# Mutating a nanobody against nucleoside 2-deoxyribosyltransferase

The target is an archaeal nucleoside 2-deoxyribosyltransferase. The site spans its N-terminus, its last helix and tail, and nearby loops and strands, mixing hydrophobic and charged side chains.

Target sequence: MKIYLAGKLGTESEKERLLKIDLLCKSIGLDTFLPHRDVGICRGIDDVERVFHGDIIEGFNECDLVIASLDGLNVGSGTAWELGYAYAKGIPSIGLKIDEPVEEAIEYLSAIVIGSMPIVRSLEELKNKIIEILNLKV

Starting nanobody: QVQLQESGGGLVEAGGSLRLSCLGSGLVSGLLIMGWFRQAPGKEREFVASIYTGSGSTNYADSVKGRFTISRDNAKNTVYLQMSSLKPEDTAVYYCAGRDIFGRDVWGQGTQVTVSS

Computed backbone of the complex, before any changes:
Amino acid sequence: MKIYLAGKLGTESEKERLLKIDLLCKSIGLDTFLPHRDVGICRGIDDVERVFHGDIIEGFNECDLVIASLDGLNVGSGTAWELGYAYAKGIPSIGLKIDEPVEEAIEYLSAIVIGSMPIVRSLEELKNKIIEILNLKV
Amino acid sequence: QVQLQESGGGLVEAGGSLRLSCLGSGLVSGLLIMGWFRQAPGKEREFVASIYTGSGSTNYADSVKGRFTISRDNAKNTVYLQMSSLKPEDTAVYYCAGRDIFGRDVWGQGTQVTVSS
């Protein structure tokens, strides 16, 4: 089971949201790909090729699931691109939006993000959703 | 939208081998995990094997471990069950199943496997 963690990384708060998701996944025995940990942040034009290749070519290789942090006032261009790429490759996604209901965020999440994935409202709901969808044995 | 179609079932002698195929069609991008279940006459349907469609990680029921192998061909949207060292107790209808990100299950119609002694 390989999970790609998508989300904005511009602030410490944004990084902390992703790290909480990472910790949750690890607590239930799941491997994660976390872009700023596993590839590093793009600091300028010289990093662009390395970051794209690391995140997209290597990060999505044999990936089972994307979990996207959707808190804040926009999705972020990188996250939106990754979600579209995952959809085209047949990689399902789960969104996490804690700060407000999806109904209040339609304009900046867009119908395309909302319509392409389940979106949960808490880390507890995220954990339960992951466990539910991964247990085919029942 | 997503449809699963099994093939490859039949009659085989004990100790023999058989390969089942499960072809997915429609919006296959929604399936996270696929697998095989089986139901013998008078028994409840039981889990056989599963595979994650991305990573290829597998799980097996104890009763088939070491004898059956699940695999996938993403280019063909097909999941396989290679059955070896077949026993009469493996006789059942084998069902392909998948689960999407919303937790919805999809099932094939089943294929009969009969193992003669």

All structures and binding effects here come from computation rather than experiment. Numbering runs sequentially along each chain, without an antibody scheme. Every mutation is in the nanobody, and each mutant is built on and compared with the current lead, the best design so far.

## 1. G54→Y and R99→Y

What happens when tyrosine enters both CDR2 and CDR3?

Prediction: The mutant ranks lower than the starting design. Originally, the G54 backbone hydrogen-bonds to target D64, while R99 bonds to the backbone of target E132 and N135. Tyrosine may be a poor substitute for arginine's branched hydrogen-bond donor, but the mutant cannot be placed reliably, and either mutation could be responsible.

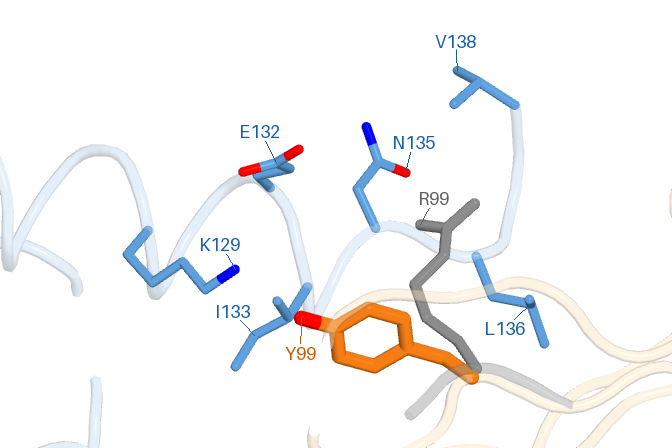
R99→Y overlaid on the earlier pose near target E132 and N135, with the old side chain gray, the new one orange and target residues blue. Only one of the repeated predictions is pictured each time, with dashes for its possible hydrogen bonds; some don't hold up in repeat predictions, and the text doesn't count them.

## 2. S50→R and Y52→Q

How does CDR2 fare with arginine and glutamine?

Prediction: Predicted affinity is lower. S50 only grazes target L136, whereas Y52 rests against target M1, D64 and L134. Glutamine may suit that partly hydrophobic patch less well, though no dependable pose shows what either new residue does.

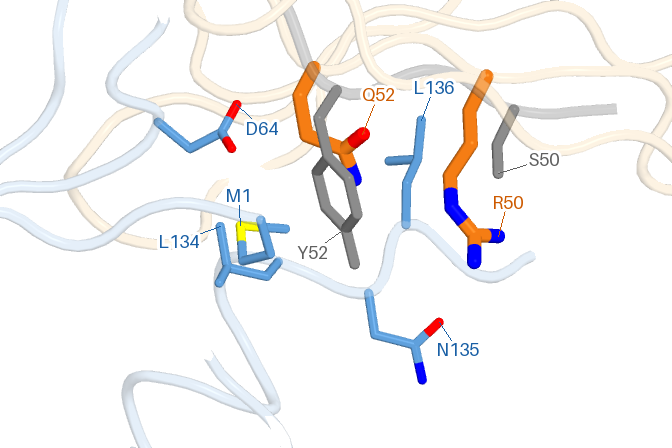
S50→R and Y52→Q near target M1, D64, L134 and L136.

## 3. Y52→K and S55→T

What do lysine and threonine do in CDR2?

Prediction: They are predicted to weaken binding. The Y52 ring is removed along with S55, which hydrogen-bonds to target D64 and the backbone of target E62. Threonine keeps a hydroxyl, but its extra methyl might crowd the loop. The new contacts are uncertain.

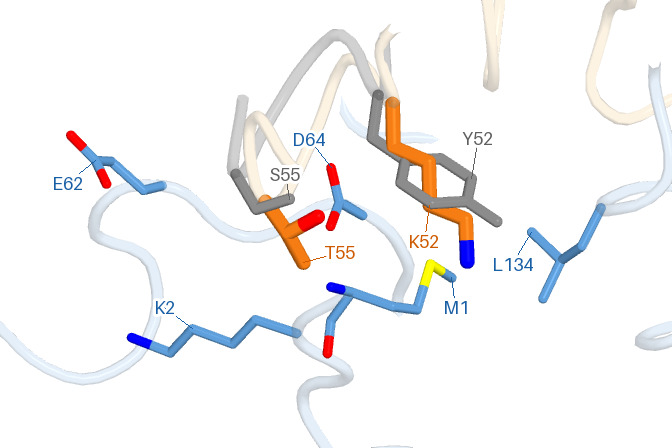
Y52→K and S55→T overlaid on the earlier pose near target M1, E62 and D64.

## 4. G30→R and F102→Y

What follows from adding arginine to CDR1 and a hydroxyl to a CDR3 ring?

Prediction: This mutant ranks higher and becomes the current lead. G30 has no stable contact, while R30 reaches target Y87. Y102 lies against target M117 and P118, as phenylalanine does, and binder S55 loses its backbone bond to target E62. Arginine packs well against aromatic rings, which may help, but neither mutation is tested alone.

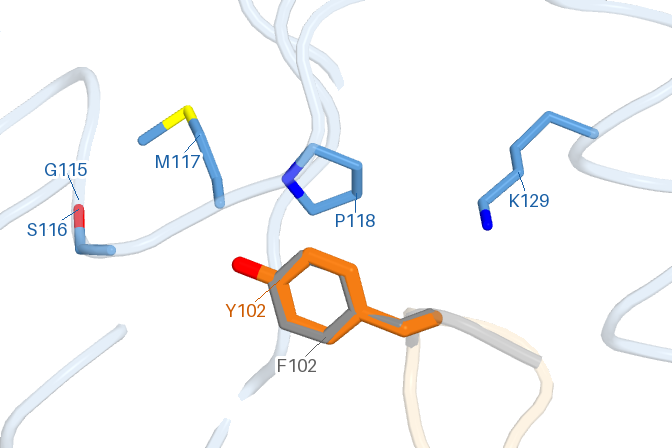
F102→Y near target M117, P118 and K129.

## 5. R30→G and S55→A

What if side chains in CDR1 and CDR2 are trimmed?

Prediction: The result is a predicted loss. Glycine removes the side chain meeting target Y87, and alanine lacks the hydroxyl that bonds to target D64. Both could matter, although no trustworthy pose emerges.

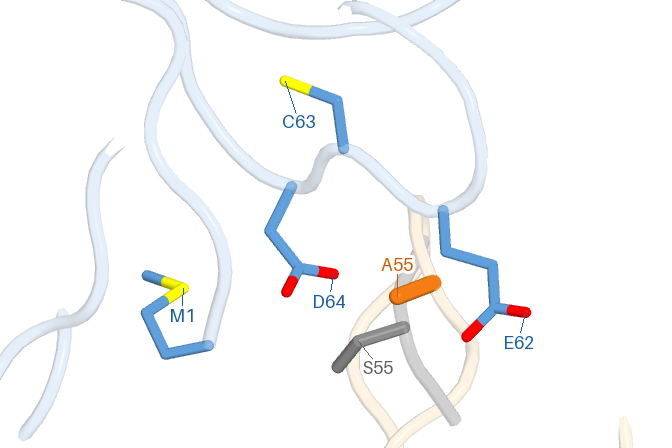
S55→A near target E62 and D64.

## 6. R30→L and Y52→N

How do a hydrophobic residue in CDR1 and a small amide in CDR2 perform?

Prediction: Predicted affinity is far lower. The replaced residues contact target Y87 through R30, and target M1 and L134 through Y52. Asparagine may be too polar for the latter patch, but the mutant's placement is unresolved.

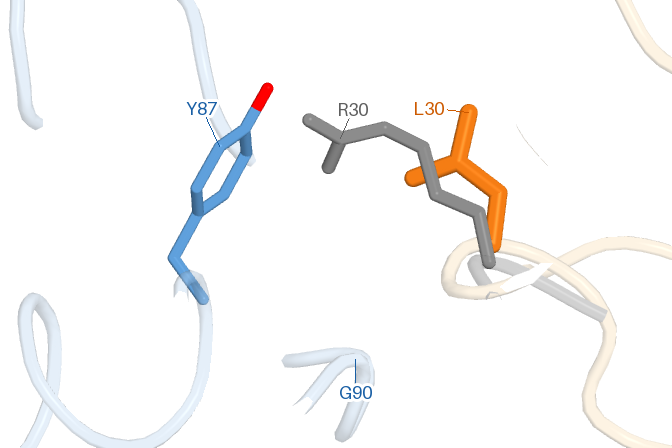
R30→L overlaid on the earlier pose near target Y87 and G90.

## 7. I101→A

Does shortening this CDR3 side chain matter?

Prediction: The ranking is about level, and the current lead stays. I101 touches target P92, S93, I94, P118 and I133, and its backbone bonds to target K129. Alanine retains only the P118 contact, while binder S55 regains its backbone bond to target E62. Isoleucine's broad packing seems either dispensable or compensated.

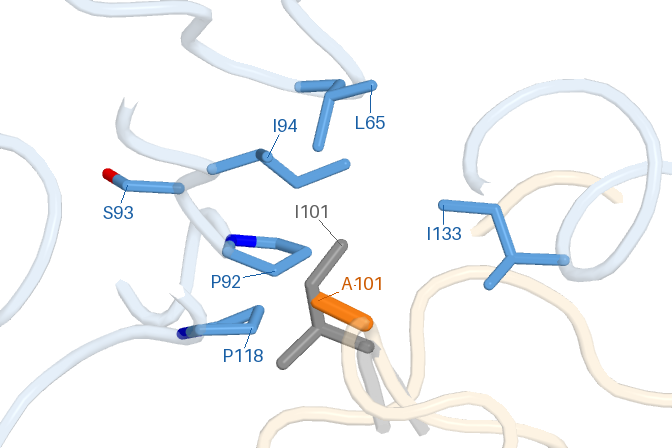
I101→A near target P92, I94, P118 and I133.

## 8. S29→M and S55→V

What happens when serines in CDR1 and CDR2 turn hydrophobic?

Prediction: The mutant is inferior by the score. S29 merely brushes target G90, but S55 hydrogen-bonds to target D64, which valine's side chain cannot do. That is a plausible cost, with no reliable pose to confirm it.

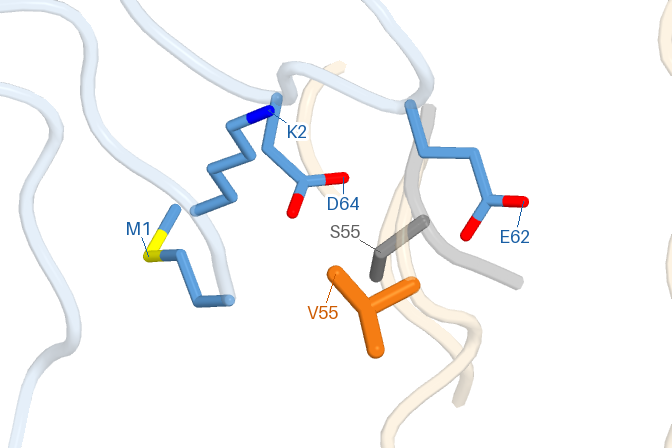
S55→V near target M1, E62 and D64.

## 9. R99→I and D100→Y

How does CDR3 respond to replacing neighboring charges?

Prediction: A large predicted loss follows. D100 has little contact with target I133, whereas R99 lies along target I133 and L136 and bonds to the nearby backbone. Isoleucine's side chain cannot make those bonds, a possible explanation, though the new arrangement is uncertain.

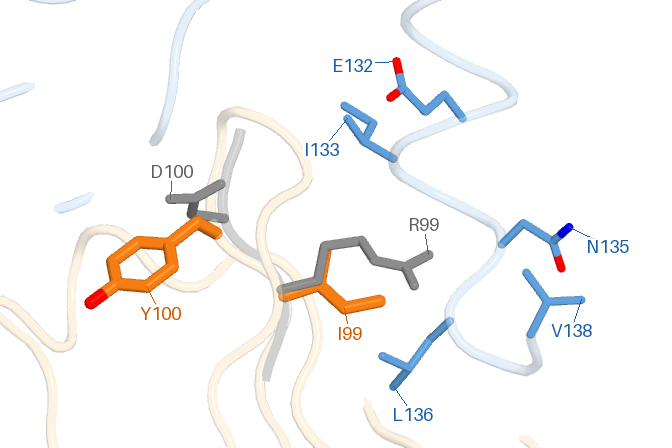
R99→I and D100→Y overlaid on the earlier pose near target E132, I133, N135 and L136.

## 10. L32→I and Y52→L

What comes of reshaping hydrophobic side chains in CDR1 and CDR2?

Prediction: The pair is predicted to strengthen binding and is carried forward. Binder position 32 keeps target L65 and P92 and trades L134 for I133. Binder position 52 keeps target M1 and trades L134 for D64. These aliphatic shapes may fit the largely nonpolar surface better, but their contributions cannot be separated.

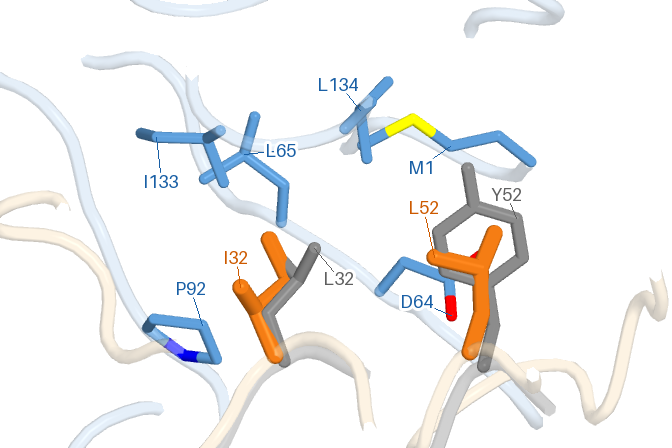
L32→I and Y52→L near target M1, D64, L65, P92 and I133.

## 11. M34→R

Does a positive charge at this CDR1 position make a difference?

Prediction: Predicted affinity is essentially unchanged, so methionine stays. Either residue only skims target L136, suggesting that this position contributes little to the interface.

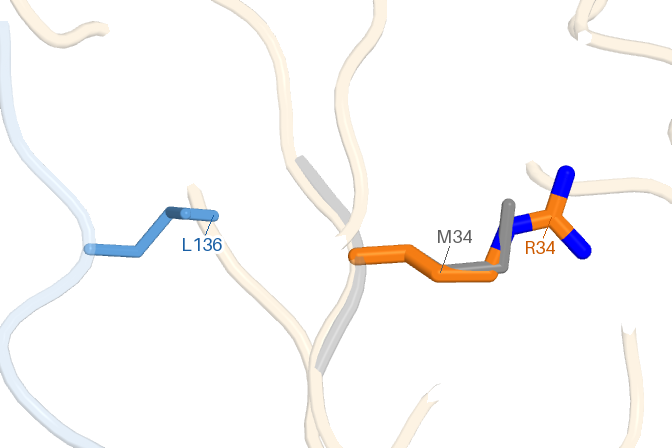
M34→R near target L136.

## 12. G54→Y and N59→Q

What is the effect of larger residues in CDR2?

Prediction: The mutant ranks far lower. Y54 meets target G90 and I91 and hydrogen-bonds to the G90 backbone, but glycine's backbone bond to target D64 disappears. N59 has no lasting contact, and Q59 scarcely reaches target K137. The D64 bond, or glycine's conformational freedom, may be worth more than the added contacts.

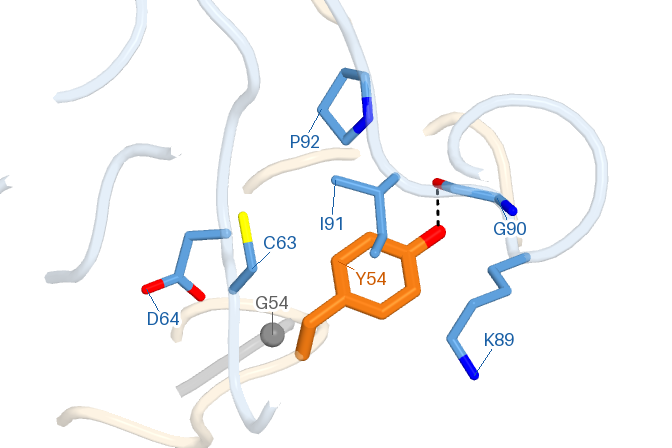
G54→Y near target D64, G90 and I91.

## 13. G103→L

What if a CDR3 glycine acquires a hydrophobic side chain?

Prediction: This is a predicted gain, and the mutation is kept. Glycine hardly contacts target K129, whereas leucine settles against target E132 and I133, probably helping by covering the helix surface. Binder L52 also picks up target L134. The gain comes despite binder I101 losing target I133 and binder Y102 losing a backbone bond to target K129.

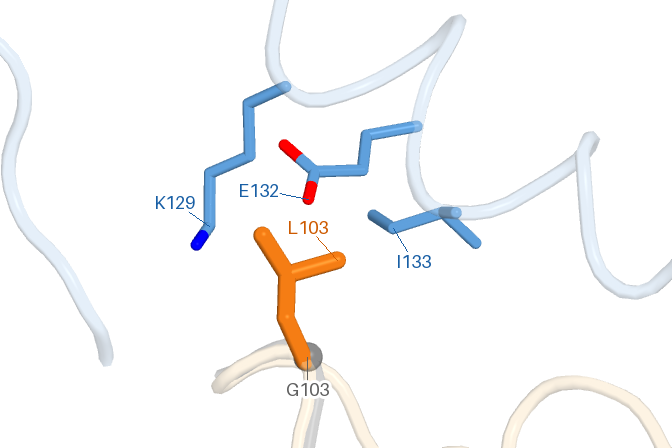
G103→L near target K129, E132 and I133.

## 14. R30→K and L52→N

How do lysine in CDR1 and asparagine in CDR2 compare with the current lead?

Prediction: They are predicted to weaken binding greatly. Before mutation, R30 contacts target Y87, and L52 contacts target M1, D64 and L134. Lysine preserves the charge, while asparagine gives up hydrophobicity. Mutant 6 also carries N52, which casts suspicion on it, but neither mutant isolates it or yields a convincing pose.

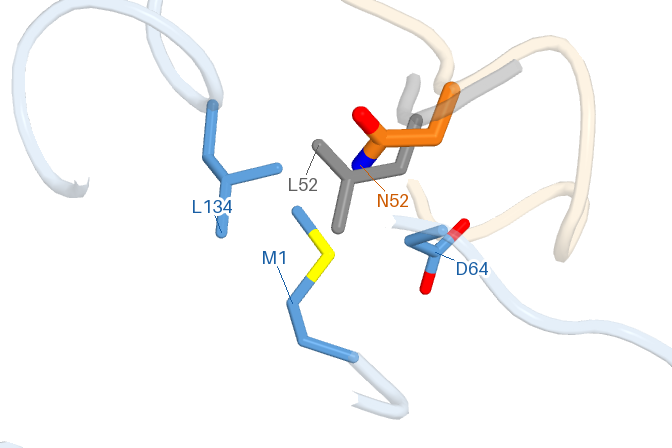
L52→N near target M1, D64 and L134.

## 15. T53→W and I101→A

What happens when a CDR2 side chain grows and a CDR3 side chain shrinks?

Prediction: The mutant is superior by the score and becomes the current lead. W53, like threonine, only grazes target D64. A101 gives up target P92 and I94 but keeps P118 and the backbone bond to K129. Elsewhere, binder S29 gains target G90 and binder I32 loses target L65. These contacts do not clearly explain the gain. I101→A alone is neutral in mutant 7, but on a different background, so tryptophan cannot take sole credit.

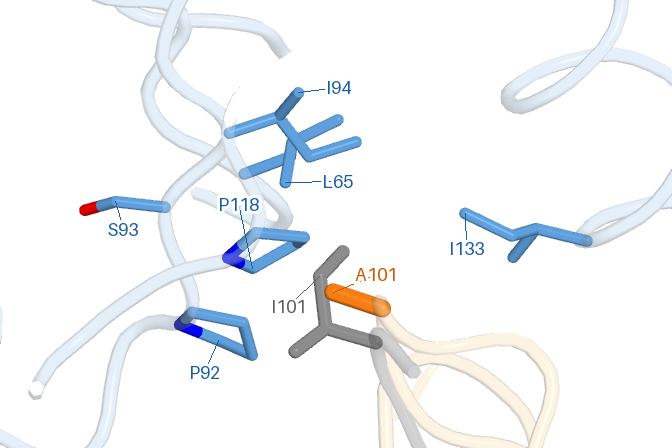
I101→A near target P92, I94 and P118.

## Which design ranks highest?

Mutant 15 ranks far higher than the start and has a confidently predicted interface. It carries G30→R, L32→I, Y52→L, T53→W, I101→A, F102→Y and G103→L.

Final nanobody: QVQLQESGGGLVEAGGSLRLSCLGSGLVSRLIIMGWFRQAPGKEREFVASILWGSGSTNYADSVKGRFTISRDNAKNTVYLQMSSLKPEDTAVYYCAGRDAYLRDVWGQGTQVTVSS

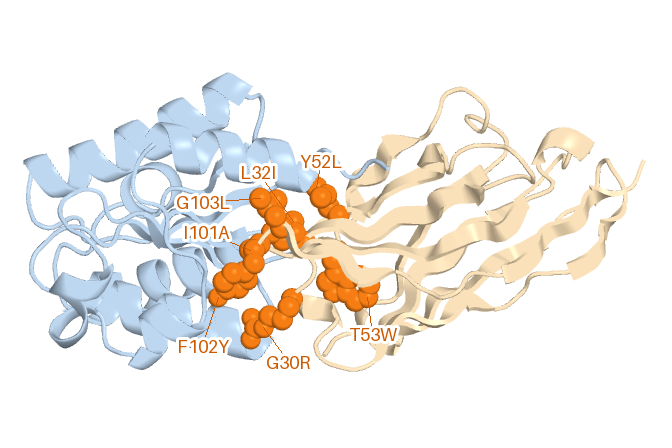
The final complex, with the target pale blue, the binder pale orange and side chains that differ from the start as orange spheres.

## What does this target want from a binder?

The predictions favor hydrophobic packing around polar anchors. Aliphatic side chains suit binder position 32 against target P92 and I133, position 52 against target M1, and position 103 against target E132 and I133. Only the gain from L103 is isolated. Binder R30 and Y102 combine packing with hydrogen bonds to the backbone of target Y87 and M117, respectively, while alanine suffices at 101. The unmutated binder residues I33, F37 and R45 contact the target's tail.

The favored anchors are binder G54 and S55 at target D64, and binder R99 at the backbone of target E132 and N135. The predictions argue against replacing these or putting glutamine, lysine or asparagine at binder position 52, although all of those losses come from paired mutations.